Client: The target is TusA, the tRNA 5-methylaminomethyl-2-thiouridine synthase from Rickettsiella: MNNRSVYNIHEDCELSGNTAKNSSTKNIYRLDARRLLCPLPVIRVQERVKQLNAGDILEVVCTDKGSLSDISAWCRVHGHHLVSSHSQQREIFMTVQVGSA

The starting nanobody is: QVQLVESGGSLVQPGGSLRLSCAASGRTDSNRVDGWFRQAPGKEREFVAAIRWKLDVTNYADSAKGRFTLSRDNTKNTVYLQMNSLKPDDTAVYYCAALEGPSLFLFLRVASYWGQGTQVTVSS

Computed backbone of the complex, before any changes:
Amino acid sequence: MNNRSVYNIHEDCELSGNTAKNSSTKNIYRLDARRLLCPLPVIRVQERVKQLNAGDILEVVCTDKGSLSDISAWCRVHGHHLVSSHSQQREIFMTVQVGSA
Amino acid sequence: QVQLVESGGSLVQPGGSLRLSCAASGRTDSNRVDGWFRQAPGKEREFVAAIRWKLDVTNYADSAKGRFTLSRDNTKNTVYLQMNSLKPDDTAVYYCAALEGPSLFLFLRVASYWGQGTQVTVSS
């Protein structure tokens, strides 16, 4: 619903795309995959990433504990980067950066 | 202990521009979210824009895209909302809000700290 923003970003550790002029633009999107059981969350991530560009950020929220493992492995296999994750109140939040083709 | 102080609300003509500021004190962790909500008379409070501070990545409500720009100043611990091409529908009290934690999902649901609000009026 509120996922059409356009702003640049790169992660400080590995994803920082900070150039001398720092002019890169990356978008961030949200995917709500709560109340879905394996394998649905990773399938939803896969479908959404098809609509995104390299460098874009997708924040995913899930409630199925297996989804962190599934999405992490899926990112690794397909060249995407799981930037961070954390859990709060039975919800798992993941930050995924879409990789280059 | 966290305090948010908004400034910059004013009366402007349609098509005009306005820059809102939100100075934060008491915040030390860069792994946080700051942003803006607004509430027009008779309407529920709605999301406008948010930034994940450490990543310097922003998300905008559909009503704000293309017209509003959210940015940060690390040295002043301040976020700015540059509002361009203002319309009468943008008239509202604008609230700065913050979450200790990195998630935009959580910010939209349970932002923990709020400023007092600053009135923006777009009228001709």
């Amino acid at each position: 619903m509120n996922n059409r923003s356009v702003y640049n970003i790169h992660e400080d550790c590995e994803l920082s795309g900070n150039t001398a002029k720092n002019s890169s633009t990356k978008n961030i999107y949200r995917l709500d995959a709560r109340r879905l059981l394996c394998p649905l969350p990773v399938i939803r991530v896969q479908e959404r990433v098809k609509q995104l560009n390299a460098g874009d950020i997708l924040e995913v929220v899930c409630t199925d504990k297996g989804s962190l493992s599934d999405i992490s492995a899926w990112c690794r296999v397909h060249g995407h980067h799981l930037v961070s994750s954390h859990s709060q109140q039975r919800e798992i939040f993941m930050t995924v950066q879409v990789g280059s083709a | 202990q966290v305090q948010l102080v908004e400034s910059g609300g004013s009366l402007v003509q349609p098509g005009g521009s306005l820059r809102l500021s939100c100075a934060a004190s008491g915040r030390t962790d860069s792994n946080r979210v700051d942003g803006w909500f607004r509430q027009a008379p008779g309407k529920e409070r709605e999301f406008v824009a948010a930034i994940r501070w450490k990543l310097d990545v922003t998300n905008y409500a559909d009503s704000a895209k293309g017209r509003f720009t959210l940015s940060r100043d690390n040295t002043k611990n301040t976020v700015y909302l540059q509002m361009n091409s203002l319309k009468p529908d943008d008239t509202a009290v604008y609230y700065c809000a913050a979450l200790e934690g990195p998630s935009l999902f959580l910010f939209l649901r349970v932002a923990s700290y709020w400023g007092q609000g600053t009135q923006v009026t777009v009228s001709s």

Consultant: Every structure and binding outcome here is a computed prediction, with nothing measured in an experiment.

Client: Numbering each chain sequentially, what does F to Y at position 105, in the binder's CDR3, do?

Consultant: The modelled interaction gets weaker. The mutation adds a hydroxyl to the ring, but neither version is placed reliably on the target, so no contact explains the drop. The starting design remains the reference.

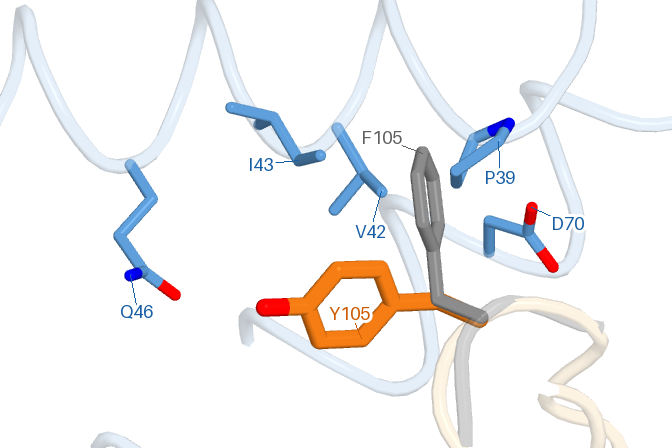
F to Y at position 105 with target P39, V42, I43, Q46 and D70; close-ups show old side chains in gray, new ones in orange and target residues in blue. Dashes in these pictures mark polar contacts in a single prediction; only those that persist from model to model count as bonds in the text.

Client: Round two combines L to F at position 55 and N to G at position 59, in CDR2, with F to I at position 105.

Consultant: Together they weaken the modelled interaction. An aromatic ring moves from CDR3 to CDR2 and an amide disappears, but the docking stays uncertain and none can be singled out.

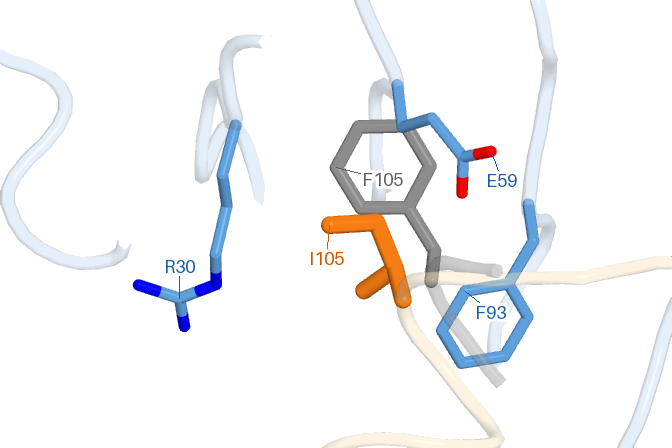
F to I at position 105 with target R30, E59 and F93.

Client: And F to I at position 105 alone?

Consultant: That also comes out weaker in the model. Trading the ring for a branched aliphatic side chain does not, by itself, give the starting design a settled position.

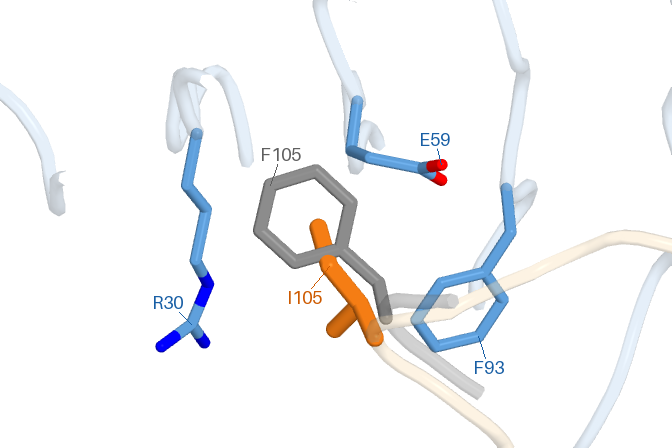
The single F to I mutation at position 105, with target R30, E59 and F93.

Client: What about L to E at position 55, S to F at position 103 and L to E at position 104?

Consultant: The modelled interaction weakens. Two hydrophobic side chains turn acidic and a small polar one in CDR3 turns bulky, with no dependable contacts to show which matters.

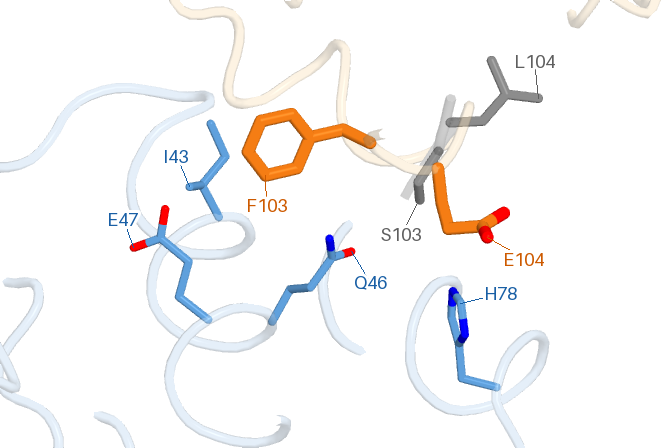
S to F at position 103 and L to E at position 104, with target I43, Q46, E47 and H78.

Client: Next come L to F at position 55, F to W at position 105 and L to V at position 108.

Consultant: This set gives a weaker modelled interaction. All three positions stay hydrophobic, two growing and one shrinking, and the binder's placement remains unresolved.

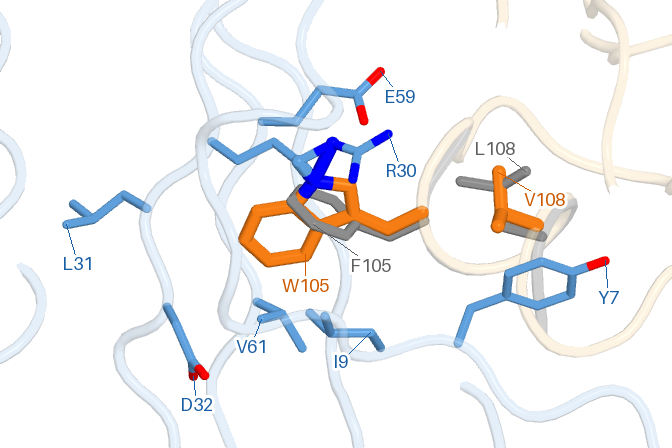
F to W at position 105 and L to V at position 108, with target residues including Y7, R30, E59 and V61.

Client: How does D to Y at position 56 fare?

Consultant: Predicted binding gets weaker. CDR2 exchanges a negative charge for a large aromatic side chain, but neither residue has an identifiable partner.

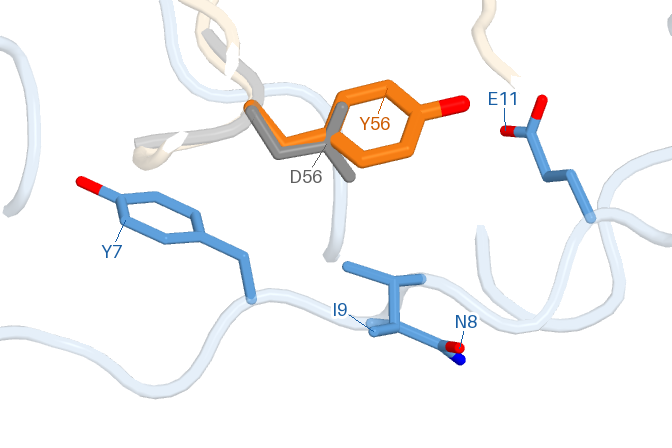
D to Y at position 56 with target Y7, N8, I9 and E11.

Client: And S to H at position 103?

Consultant: It weakens the modelled interaction. Histidine can hydrogen bond as serine does and needs more room, though the geometry is too uncertain to blame crowding.

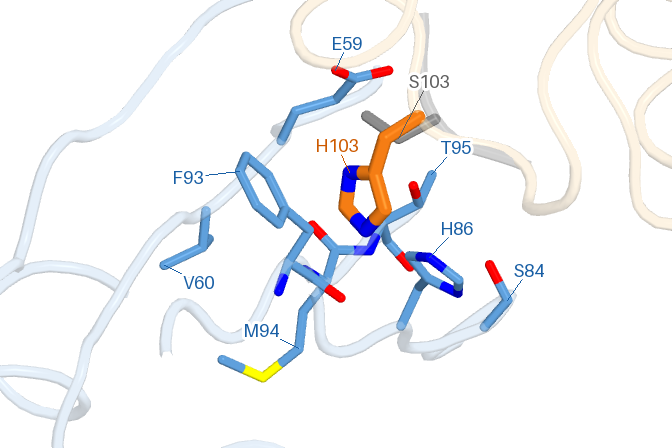
S to H at position 103 with target residues including E59, H86, F93 and T95.

Client: Round eight has L to S at position 55, L to H at position 104 and L to I at position 108.

Consultant: The model gives a weaker interaction. Two leucines become polar and a third changes its branching, and the binder still finds no clear site.

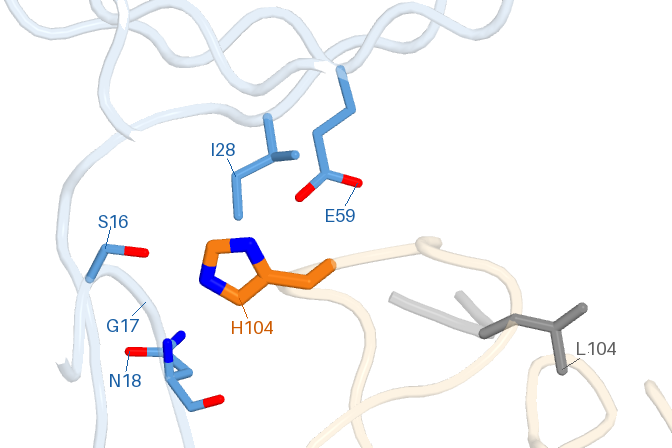
L to H at position 104 with target S16, G17, N18, I28 and E59.

Client: What of R to K at position 52, T to I at position 58 and R to Y at position 109?

Consultant: The modelled interaction is weaker for these. CDR2 keeps its charge but loses a hydroxyl, while CDR3 loses a positive charge. Without a credible complex, the cause stays open.

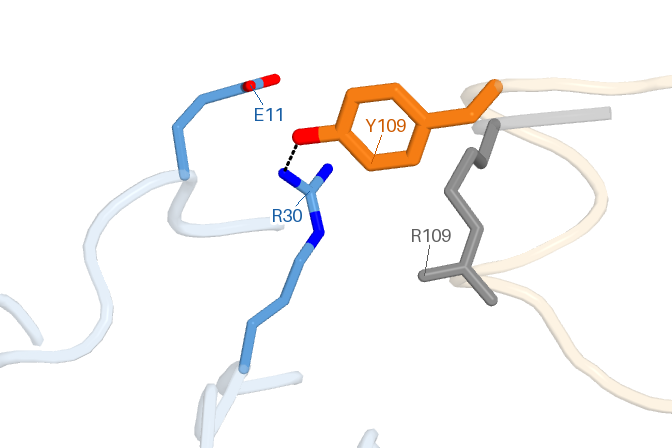
R to Y at position 109 with target E11 and R30.

Client: Then R to Q at position 52, P to V at position 102 and F to D at position 105?

Consultant: These weaken the predicted interaction. They make the binder more negative and remove a proline's restraint on CDR3, but yield no trustworthy contacts. The starting design is still the reference.

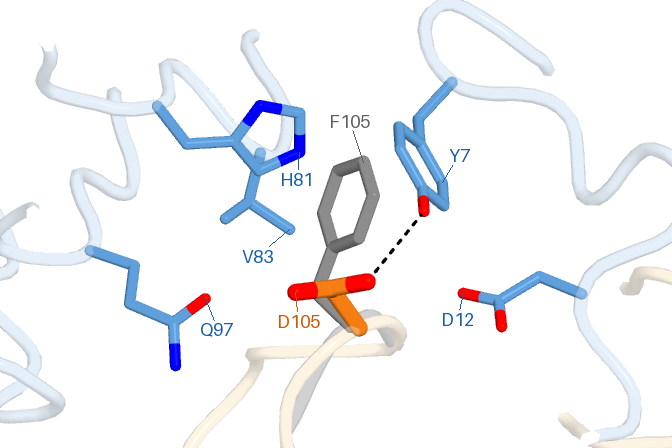
F to D at position 105 with target Y7, D12, H81, V83 and Q97.

Client: What happens with V to S at position 110, in CDR3?

Consultant: The modelled interaction gets stronger, and this becomes the reference. The binder now takes up a defined position, although its S110 makes no lasting contact with the target. The contacts at this position therefore don't explain the gain; a small polar residue may change how CDR3 arranges itself.

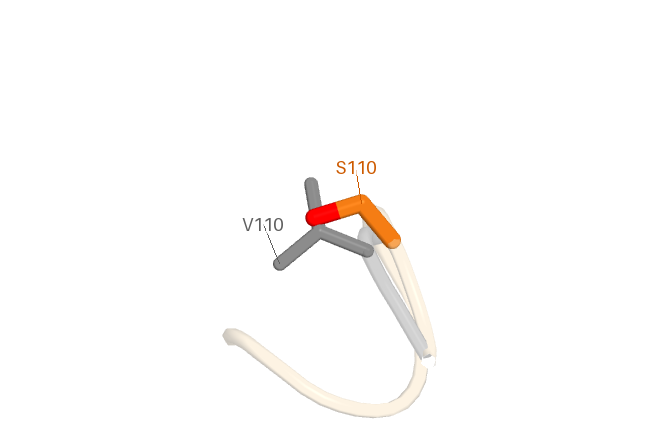
V to S at position 110, with no target residue near enough to draw.

Client: On that reference, what about V to T at position 33, V to A at position 57 and F to I at position 105?

Consultant: The modelled interaction becomes much stronger, and all three are carried forward. Position 33, in CDR1, has no persistent target contact before or after. In CDR2, binder V57 lay against target K26, N27, I28 and I57, and the smaller A57 keeps just K26 and I28. Binder F105 touched target R30, L31, D32, E59, V60, V61 and F93. I105 keeps R30, E59, V61 and F93, and its backbone gains a hydrogen bond to E59. The binder shifts, and the backbone of its L55 gains a hydrogen bond to target K26.

Smaller side chains may let the backbone settle closer to the target's strands. No single mutation earns the credit, and F to I at position 105 alone weakened the starting design's modelled interaction, so context seems to matter.

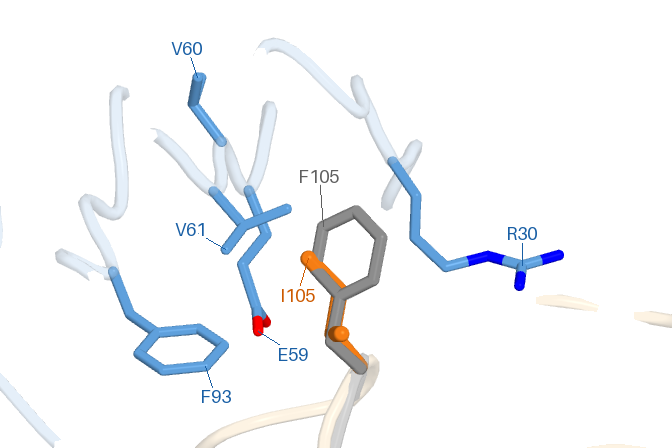
F to I at position 105 with target R30, E59, V60, V61 and F93.

Client: How about L to H at position 104?

Consultant: Predicted binding gets much weaker, so the round twelve design stays the reference. Binder L104 rests against target I28 and R30, with its backbone hydrogen bonded to target E59. With histidine, the binder no longer docks convincingly. Leucine's shape and hydrophobicity probably suit a surface formed by isoleucine and the aliphatic stem of arginine.

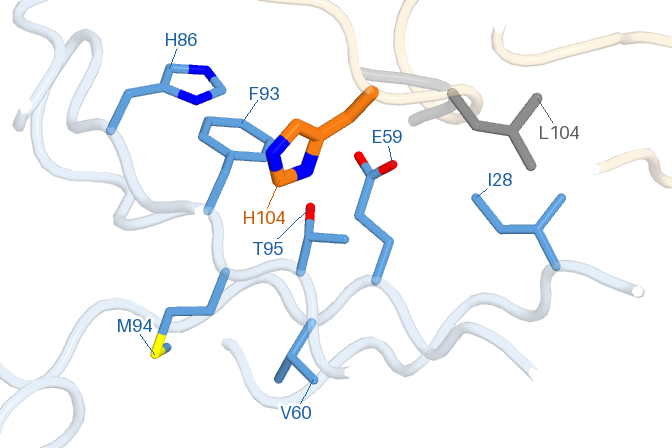
L to H at position 104, laid onto the reference's pose, with target residues including I28, E59, H86 and F93.

Client: Round fourteen has T to S at position 58, L to S at position 104 and L to Y at position 106.

Consultant: A large weakening of the modelled interaction follows. In the reference, binder T58 forms backbone-to-backbone hydrogen bonds with target K26 and I28, L104 covers target I28 and R30, and L106 leans on target F93. The variant has no reliable placement. Serine could in principle keep the backbone bonds, so losing L104 is a plausible cause, though it isn't isolated here.

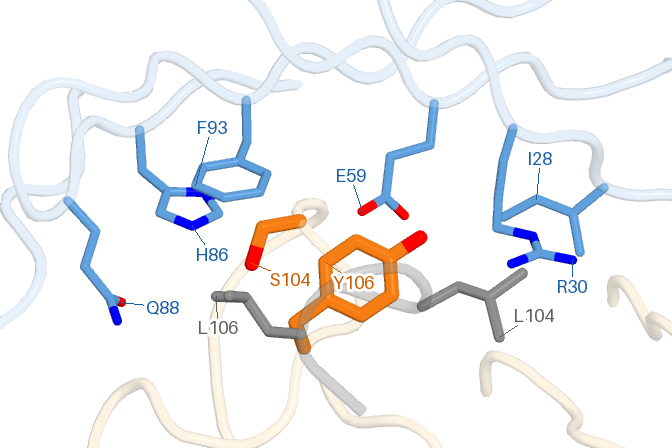
L to S at position 104 and L to Y at position 106, laid onto the reference's pose, with target residues including I28, R30 and F93.

Client: And N to R at position 31, L to M at position 55 and L to P at position 104?

Consultant: The modelled interaction weakens sharply, and the docking becomes uncertain. Binder N31, in CDR1, has no stable target contact to lose, whereas L55 sits against target L15 and I57 and bonds through its backbone to K26. Proline at 104 removes the leucine side chain and also the backbone NH, which may be needed to bond with target E59. The three effects can't be separated.

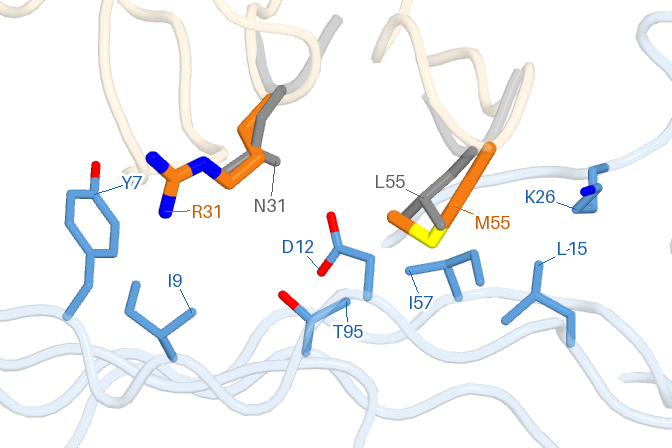
L to M at position 55 and N to R at position 31, laid onto the reference's pose, with target residues including L15, K26 and I57.

Client: What about D to A at position 56, S to I at position 103 and I to L at position 105?

Consultant: These make the modelled interaction much weaker. The binder adopts a different pose. Its D56 only grazed target S23 and K26, and A56 grazes just K26. Binder S103 hydrogen bonded to target E59; I103 has no hydroxyl, bonds to E59 through its backbone and touches target I28. Binder L105 keeps only target F93, losing R30, V61 and E59, including the backbone bond. The hydroxyl at 103 and isoleucine's branching at 105 may both help seat CDR3, but they change together here.

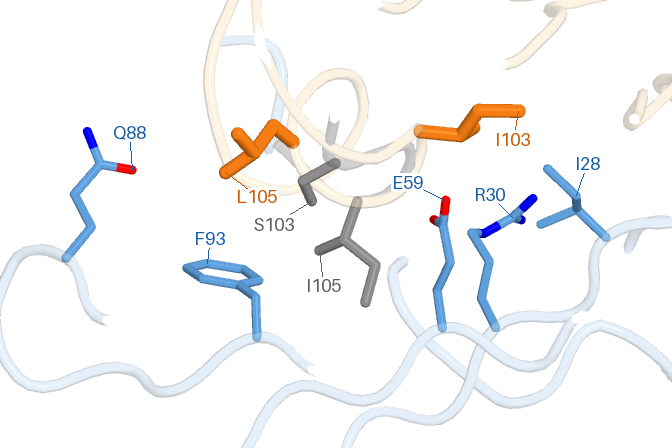
I to L at position 105 and S to I at position 103, with target I28, R30, E59, Q88 and F93.

Client: What does N to I at position 59 do?

Consultant: In the model, the interaction gets far weaker. Binder N59 hydrogen bonds to the backbone of target I28. Isoleucine touches that residue but its side chain cannot make the bond. The pose shifts, and binder R52 stops packing against target T95. The amide probably helps align CDR2 with the target strand in a way hydrophobic contact can't replace.

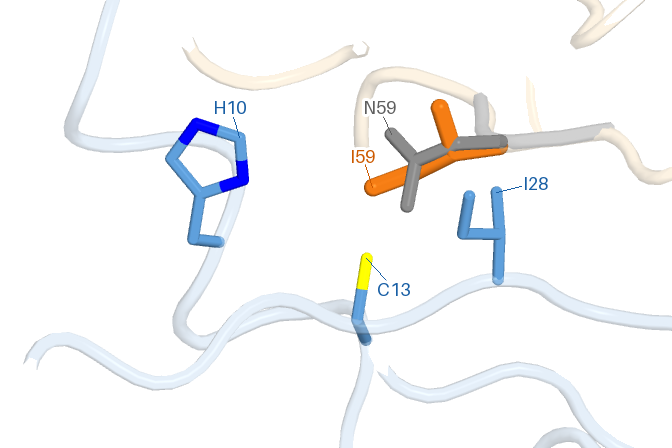
N to I at position 59 with target H10, C13 and I28.

Client: And P to E at position 102, L to E at position 104 and L to I at position 108?

Consultant: The modelled interaction weakens greatly, leaving the reference unchanged. Binder P102 lies against target Y7, L104 against I28 and R30, and L108 against R30, but the variant has no dependable pose. Two new acids near target E59 could be repelled, and L104's packing is given up, though neither explanation is tested alone.

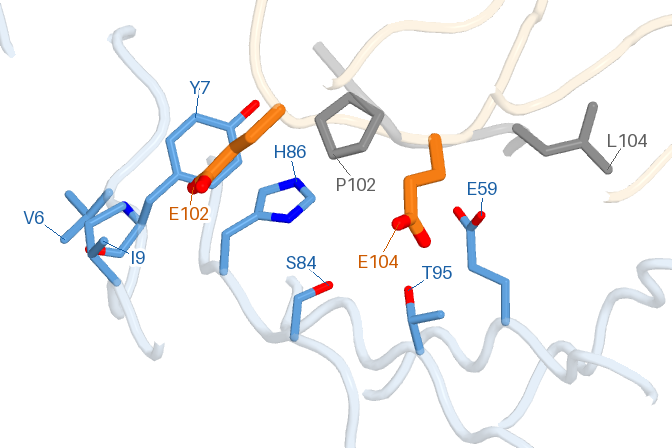
L to E at position 104 and P to E at position 102, laid onto the reference's pose, with target residues including Y7, E59 and T95.

Client: Which design is best overall?

Consultant: The round twelve design, with a confidently predicted interface and a much stronger modelled interaction than the start. It carries V to T at position 33, V to A at position 57, F to I at position 105 and V to S at position 110.

Its sequence is: QVQLVESGGSLVQPGGSLRLSCAASGRTDSNRTDGWFRQAPGKEREFVAAIRWKLDATNYADSAKGRFTLSRDNTKNTVYLQMNSLKPDDTAVYYCAALEGPSLILFLRSASYWGQGTQVTVSS

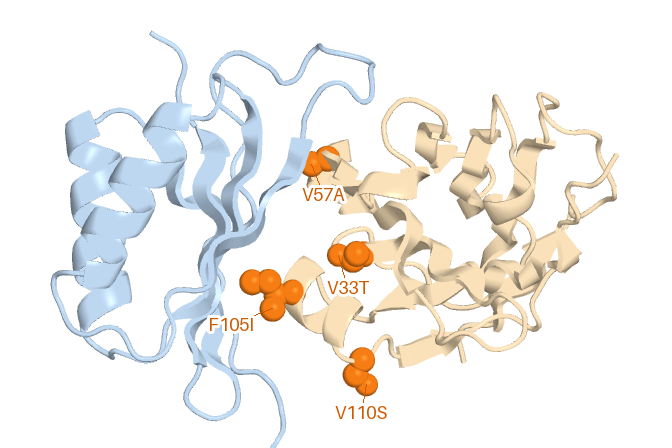
The whole final complex, with the target pale blue, the binder pale orange and side chains that differ from the start as orange spheres.

Client: So what does this target want from a binder?

Consultant: The predictions favor CDR2 and CDR3 meeting the target's strands with hydrogen bonds surrounded by hydrophobic packing. Target E59 is central: it forms a salt bridge with binder R52 and hydrogen bonds with S103 and the backbones of L104 and I105. In CDR2, the binder's T58 backbone pairs with target K26 and I28, the N59 amide bonds to I28's backbone, and L55 covers L15 and I57.

In CDR3, binder L104, I105, L106 and L108 spread aliphatic side chains over target I28, R30, V61 and F93, while P102 meets Y7. Binder R109 forms a salt bridge with target E91, although it also sits near the like-charged R34.

The best single-mutation evidence supports leucine at binder position 104, a hydrogen-bonding amide at 59 and serine over valine at 110. Alanine at 57, isoleucine at 105 and threonine at 33 are favored only as a set. The predictions argue against replacing L104, especially with a polar residue, and against trading N59's hydrogen bond for hydrophobic contact.